Nanobody variants against a Carnobacterium DUF1433 protein

The site on this DUF1433 domain-containing protein from Carnobacterium is a stretch of β-strands and loops where acidic side chains lie among basic and hydrophobic ones. Charged groups are well solvated in water, so a binder that covers them has to make up for the water it displaces. The binder here is a nanobody (VHH). All structures and binding effects below are computed rather than measured, and they may be mistaken.

Target sequence: MNKDQEKKEQQKQLLEAQNEIAIYVVQNYKDVTQIDFDTPLYSKKTGSWSIDLEINQNPDDWLSIKFILEKNKTRIISTRYNQGDFSLKKELDSSNSLDKITVNYGGV

Starting nanobody: QLQLVESGGGLVQAGGSLRLSCTASGRVFLMGWFRQGPGKEREFVAVINLRTDSKYYVDSVKGRFTISRDNAKNTLYLQMNSLKSEDTAVYYCAAKQNIKSGLLYWGKGTRVTVSS

The predicted pose of the binder on its target:
């Protein structure tokens, strides 16, 4: 695989990672209708990716997620959120999907 | 309208130090520094995520430059040590207020000249 194909494959992996993270968000928080992702960032120091997102167009409802790209999945290793002003309630519902929400992906 | 005001630029000898400041007029979540050297395109230098305190640097400045903040003054700093002639540039503060708009706001820049 040449370097251009490696970049395109990583871009595809990062878009797929954003989908997996979006599914995590809708399955863990109540009343999610929109997710806006910023650009993922790589840390050579930790060997991991970081991505910030905002939920329902509310800048106070932010998450910052660290993750590792594995062969066929994204492994979330930590989640930070706005502890003082986060408005969404945590509610586990593994039946939730992206079908009814808007996802705006971050550039890769 | 978010305003970013830089200060601290000047003339310094190689090996010397400068500290740049950037004060924001409103709330931001991402702040950083870019620079444009003579005849070059604007390049990324450093950024801090103000929500998480995570910091990122271009490789050419790692170990020499330190980004930091003072939340009480709504001010971002860039401590530049061991300056080289290739660090000569206009340094621009940049910031984002939120992810939805995607807008990157810019200061007017502060000039740094490193003499041999």

Numbering runs sequentially along each chain, without an antibody scheme. Each design is made from the baseline, the best sequence so far, and compared with it.

With p.Arg51Gln, predicted affinity is far lower than for the starting nanobody. Binder Arg51 forms a salt bridge with target Glu54, hydrogen-bonds to the backbone of target Pro59 and rests against target Trp62. Glutamine is shorter and neutral, so it probably cannot do all of this, though the variant cannot be placed reliably enough to tell.

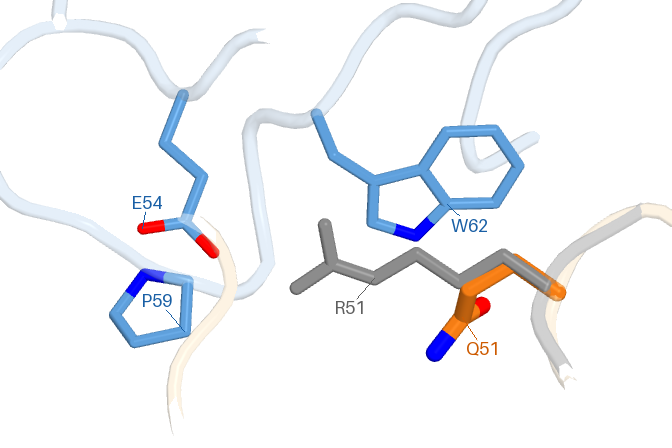
The p.Arg51Gln variant laid onto the baseline pose, with the old side chain gray, the new one orange, and target Glu54, Pro59 and Trp62 blue. Each close-up shows one of several predicted models, with close polar atoms joined by dashes; only those that persist from model to model count as bonds in the text.

The p.Asn98Val design comes out far behind in the prediction. Binder Asn98 lies against target Pro59, while the valine variant has no dependable binding geometry. A β-branched residue may distort this binder loop, but the contacts do not establish a cause.

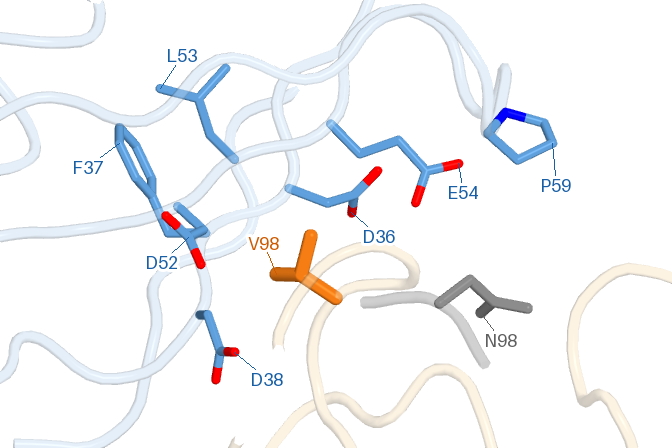
The p.Asn98Val replacement with target Asp38, Glu54, Pro59 and their neighbours.

For p.Ile99Arg, the predicted effect is strongly negative. Binder Ile99 nestles against target Asp36, Phe37, Asp38, Asp52, Leu53 and Glu54, and its backbone hydrogen-bonds to that glutamate. Arginine yields no trustworthy complex despite the surrounding acids, which suggests that shape counts for more than charge here.

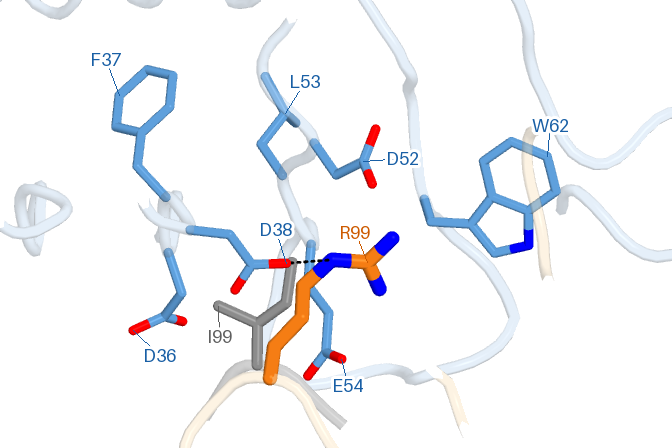
The p.Ile99Arg replacement among target Asp36 to Asp38, Asp52 to Glu54, and Trp62.

The p.Ile99Leu design is expected to be a weaker binder. Leucine keeps the backbone hydrogen bond and most of the packing, but loses contact with target Asp52. The two side chains are isomers, so the position of the branch appears to matter.

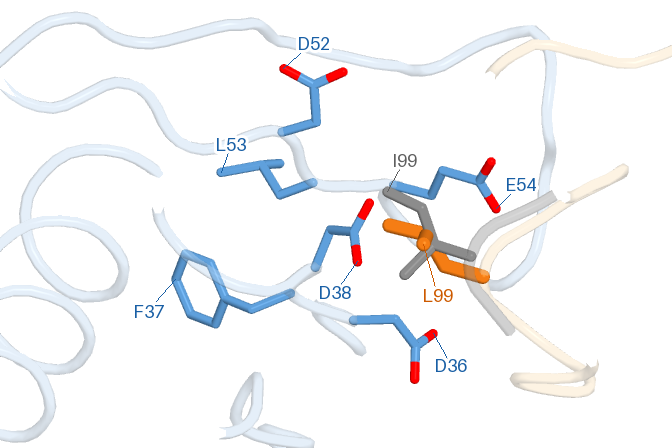
The p.Ile99Leu replacement beside target Asp36 to Asp38 and Asp52 to Glu54.

With p.Asn98Tyr, predicted affinity is about unchanged, and the baseline stays. Tyrosine meets target Pro59 as asparagine does, while binder Lys100 loses its contacts with target Gln57. Since a large ring is tolerated, bulk alone is unlikely to explain the valine result.

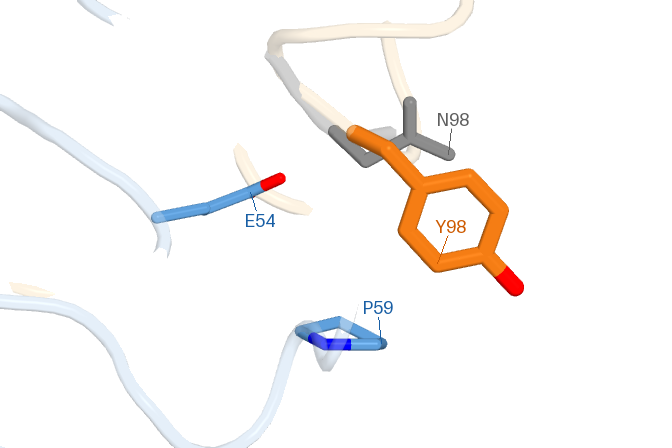
The p.Asn98Tyr replacement near target Glu54 and Pro59.

The p.Lys100Asn design comes out ahead in the prediction. Binder Lys100 touches and hydrogen-bonds to target Gln57. Asparagine gives up that bond but stays in contact, adds packing against target Asp36 and makes a backbone hydrogen bond to target Glu54. The shorter residue may let the loop settle closer to the strands. This design becomes the baseline.

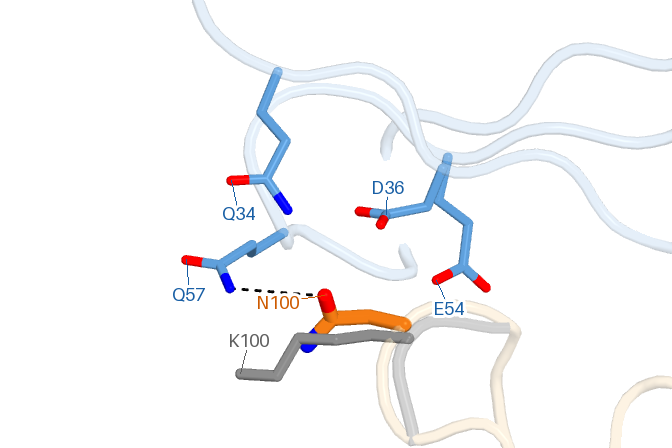
The p.Lys100Asn replacement with target Gln34, Asp36, Glu54 and Gln57.

After p.Asn49Asp, predicted affinity is much lower. Binder Asn49 hydrogen-bonds to target Asp52, whereas the variant's placement is uncertain. Aspartate has nearly the same shape but lacks the amide donor and would set one negative charge against another, a likely source of the penalty.

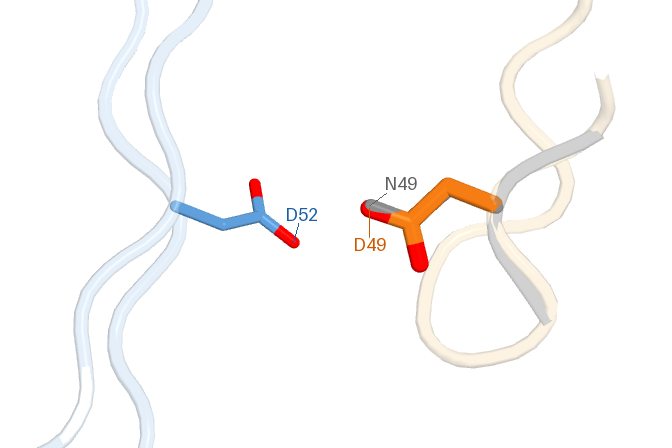
The p.Asn49Asp variant laid onto the baseline pose, next to target Asp52.

The predicted effect of p.Ser54Asp is positive. Binder Ser54 has no lasting contact with the target, but aspartate forms salt bridges with target Lys66 and Arg80. Elsewhere, binder Arg27 gains a salt bridge with target Asp60. The carboxylate seems to suit this basic corner of a largely acidic site, and it joins Asn100 in the baseline.

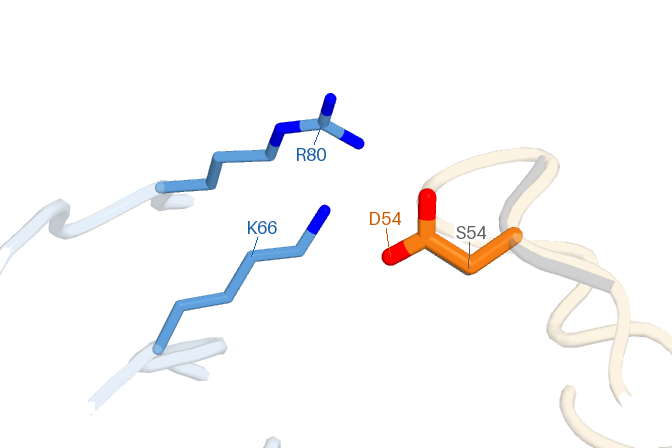
The p.Ser54Asp replacement facing target Lys66 and Arg80.

With p.Leu30Gly, the nanobody is expected to be a weaker binder. Binder Leu30 only grazes target Asp38, and glycine makes no consistent contact. Binder Asn100 gains a hydrogen bond to target Asp36, but the binder loses its Arg27 salt bridge, Asn98 packing and Ile99 backbone bond. Leucine may therefore act indirectly, by supporting the binding loops.

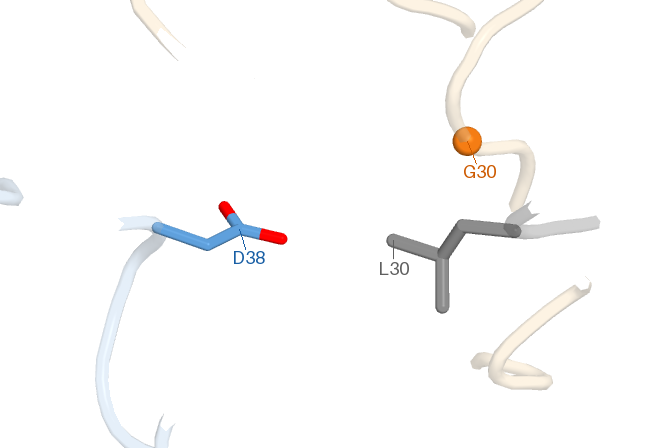
The p.Leu30Gly replacement near target Asp38.

The p.Asp54Arg design falls far behind in the prediction. Arginine hydrogen-bonds to target Ser64 and leans on target Lys66, but the salt bridges to target Lys66 and Arg80 give way to a cluster of positive charges. Binder Asp59 also stops packing against target Lys44. Repulsion and the lost pairing probably outweigh the new contacts.

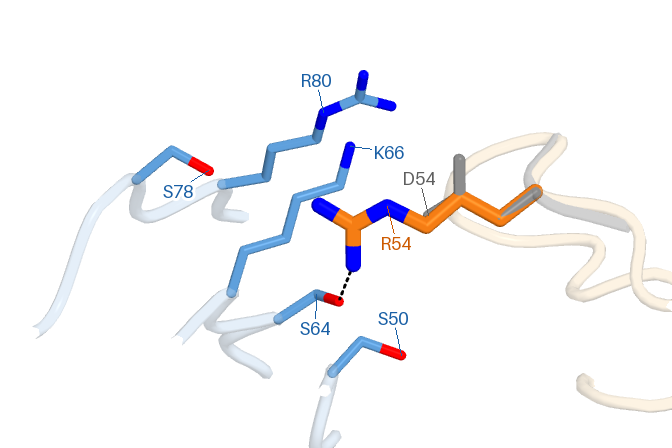
The p.Asp54Arg replacement with target Ser50, Ser64, Lys66, Ser78 and Arg80.

For p.Arg51Asn, predicted affinity is far lower. Asparagine keeps arginine's contact with target Trp62 but not its bonds to target Glu54 and Pro59. Binder Thr52 loses its backbone bond to target Arg80, binder Asp54 its bridge to target Lys66, and binder Asp59 its packing with target Lys44. New packing of binder Phe29 against target Asp38 and Asp52 apparently cannot compensate.

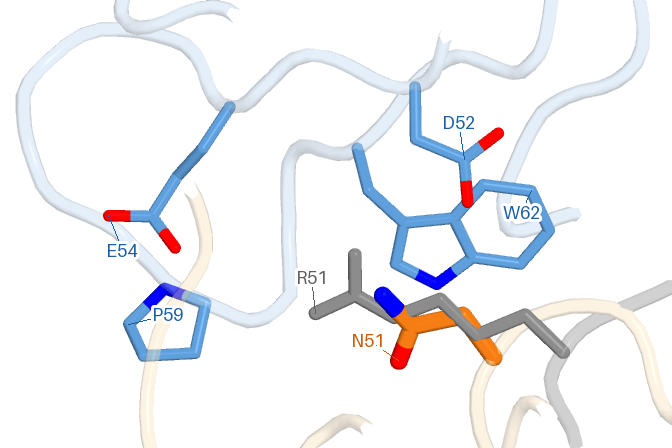
The p.Arg51Asn replacement beside target Asp52, Glu54, Pro59 and Trp62.

The p.Arg51Lys design is expected to be a much weaker binder. No reliable arrangement on the target emerges, although the charge is retained. Lysine lacks the flat guanidinium group, whose spread of hydrogen-bond donors plausibly lets arginine engage target Glu54 and Pro59 together while lying against target Trp62.

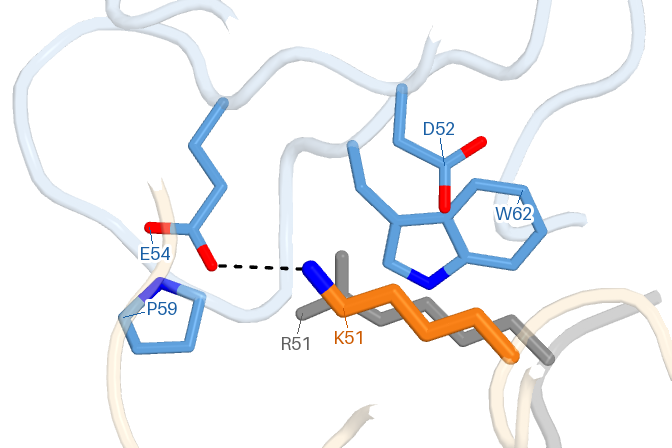
The p.Arg51Lys replacement with target Asp52, Glu54, Pro59 and Trp62.

The replacement p.Ile99Lys has a strongly negative predicted effect. As with arginine here, the modelled complex is too uncertain to compare with isoleucine's broad packing. A long, charged chain seems poorly suited to a spot that takes a compact hydrocarbon.

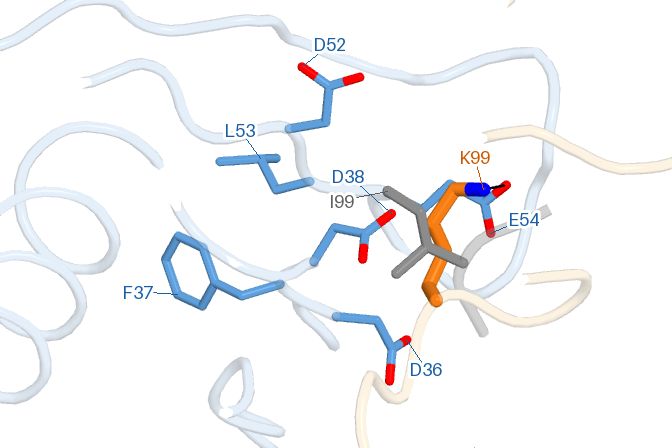
The p.Ile99Lys replacement among target Asp36 to Asp38 and Asp52 to Glu54.

With p.Phe29Tyr, predicted affinity is higher. Binder Phe29 only brushes target Asp38 and Asp52, whereas tyrosine hydrogen-bonds to the first and packs against the second. The hydroxyl likely gives the ring a polar anchor, worth more than the packing lost between binder Asp59 and target Lys44. Tyr29 is carried into the baseline.

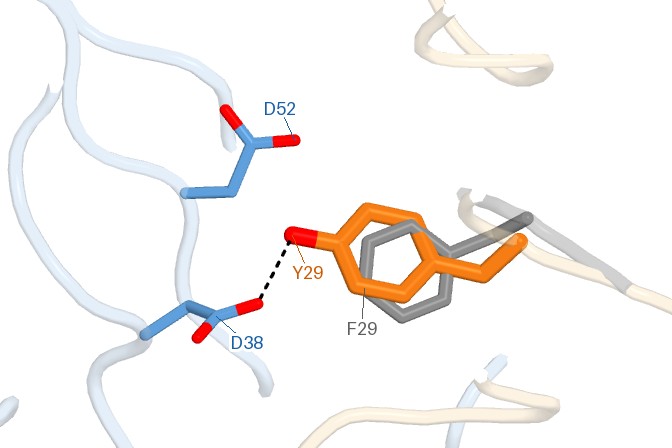
The p.Phe29Tyr replacement beside target Asp38 and Asp52.

The p.Tyr29Lys design comes out far behind in the prediction. Lysine loses tyrosine's contacts with target Asp38 and Asp52 and scarcely reaches target Glu54. Binder Asn98 parts from target Pro59, and binder Ile99 loses both its backbone bond and its contact with target Asp52. The ring may help seat these neighbours in a way a flexible cation cannot.

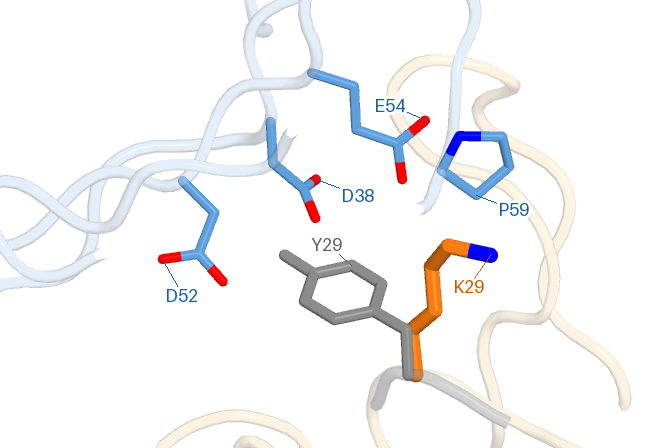
The p.Tyr29Lys replacement with target Asp38, Asp52, Glu54 and Pro59.

For p.Arg51Tyr, the predicted effect is negative. Of arginine's partners, tyrosine keeps only target Trp62. The binder also loses the Thr52 backbone bond and the salt bridges to target Lys66 and Lys44. However, binder Arg27 now touches target Pro59 and bonds to its backbone, and binder Tyr29 bonds to target Asp52. These gains may explain why the penalty is milder than for other replacements here, although the baselines differ.

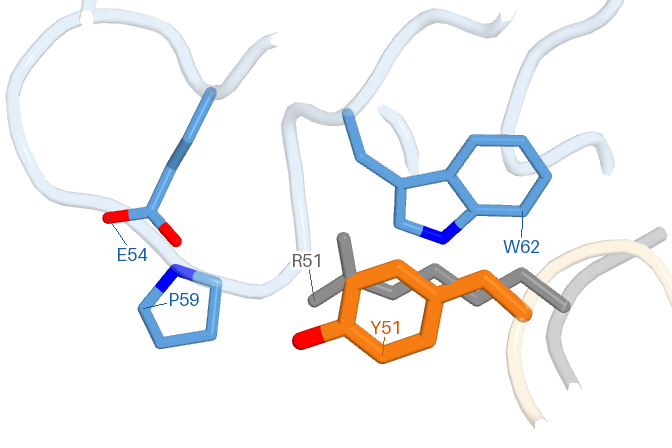
The p.Arg51Tyr replacement near target Glu54, Pro59 and Trp62.

The p.Lys96Gly design is expected to be a far weaker binder. Binder Lys96 forms a salt bridge with target Asp38, and glycine offers no stable contact in its place. Binder Tyr29, Asn98 and Ile99 lose packing with target Asp52, Pro59 and Asp36, respectively. Binder Asn100 gains hydrogen bonds to the target backbone at Phe37, Asn104 and Tyr105, suggesting that the loop shifts once its anchor is gone.

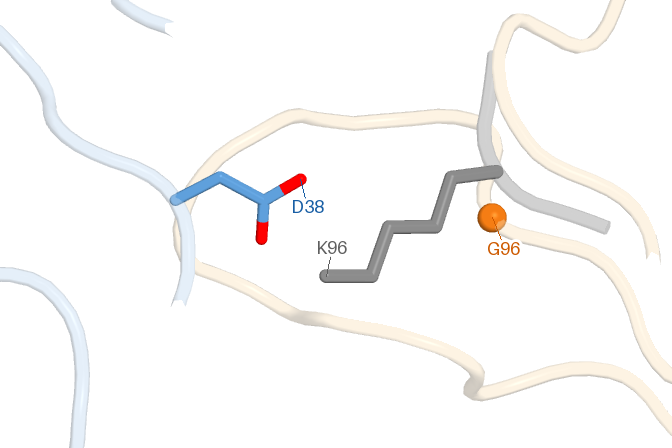
The p.Lys96Gly replacement next to target Asp38.

The best design overall carries p.Phe29Tyr, p.Ser54Asp and p.Lys100Asn. It comes out far ahead of the starting nanobody in the prediction, and its interface is modelled with confidence.

Final nanobody: QLQLVESGGGLVQAGGSLRLSCTASGRVYLMGWFRQGPGKEREFVAVINLRTDDKYYVDSVKGRFTISRDNAKNTLYLQMNSLKSEDTAVYYCAAKQNINSGLLYWGKGTRVTVSS

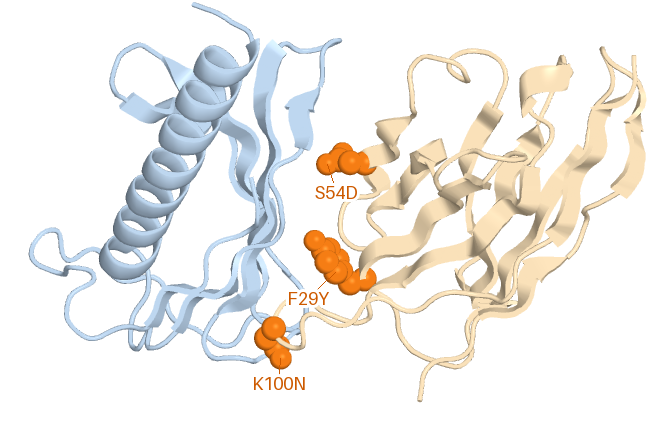
The whole final complex, with the target pale blue, the binder pale orange and the side chains that differ from the start as orange spheres.

The predictions favor a binder that combines close packing with locally matched charge. Binder position 99 prefers isoleucine across the target strands, and position 51 prefers arginine against target Glu54, Pro59 and Trp62. Target Asp38 is best met by lysine at 96 and tyrosine at 29, and target Asp52 by a neutral amide at 49. Target Lys66 and Arg80 favor an acid at binder position 54, while asparagine does better than lysine at 100. Binder Arg27, Thr52, Tyr56 and Asp59 also contact the target, but no replacement tests them.

The predictions disfavor like charges facing each other at binder positions 49 and 54, glycine at 30 or 96, and valine at 98, where tyrosine is tolerated. They also argue against adding positive charge simply because the site is acidic: at binder positions 29 and 99, a side chain that fits is expected to do much better than a cation.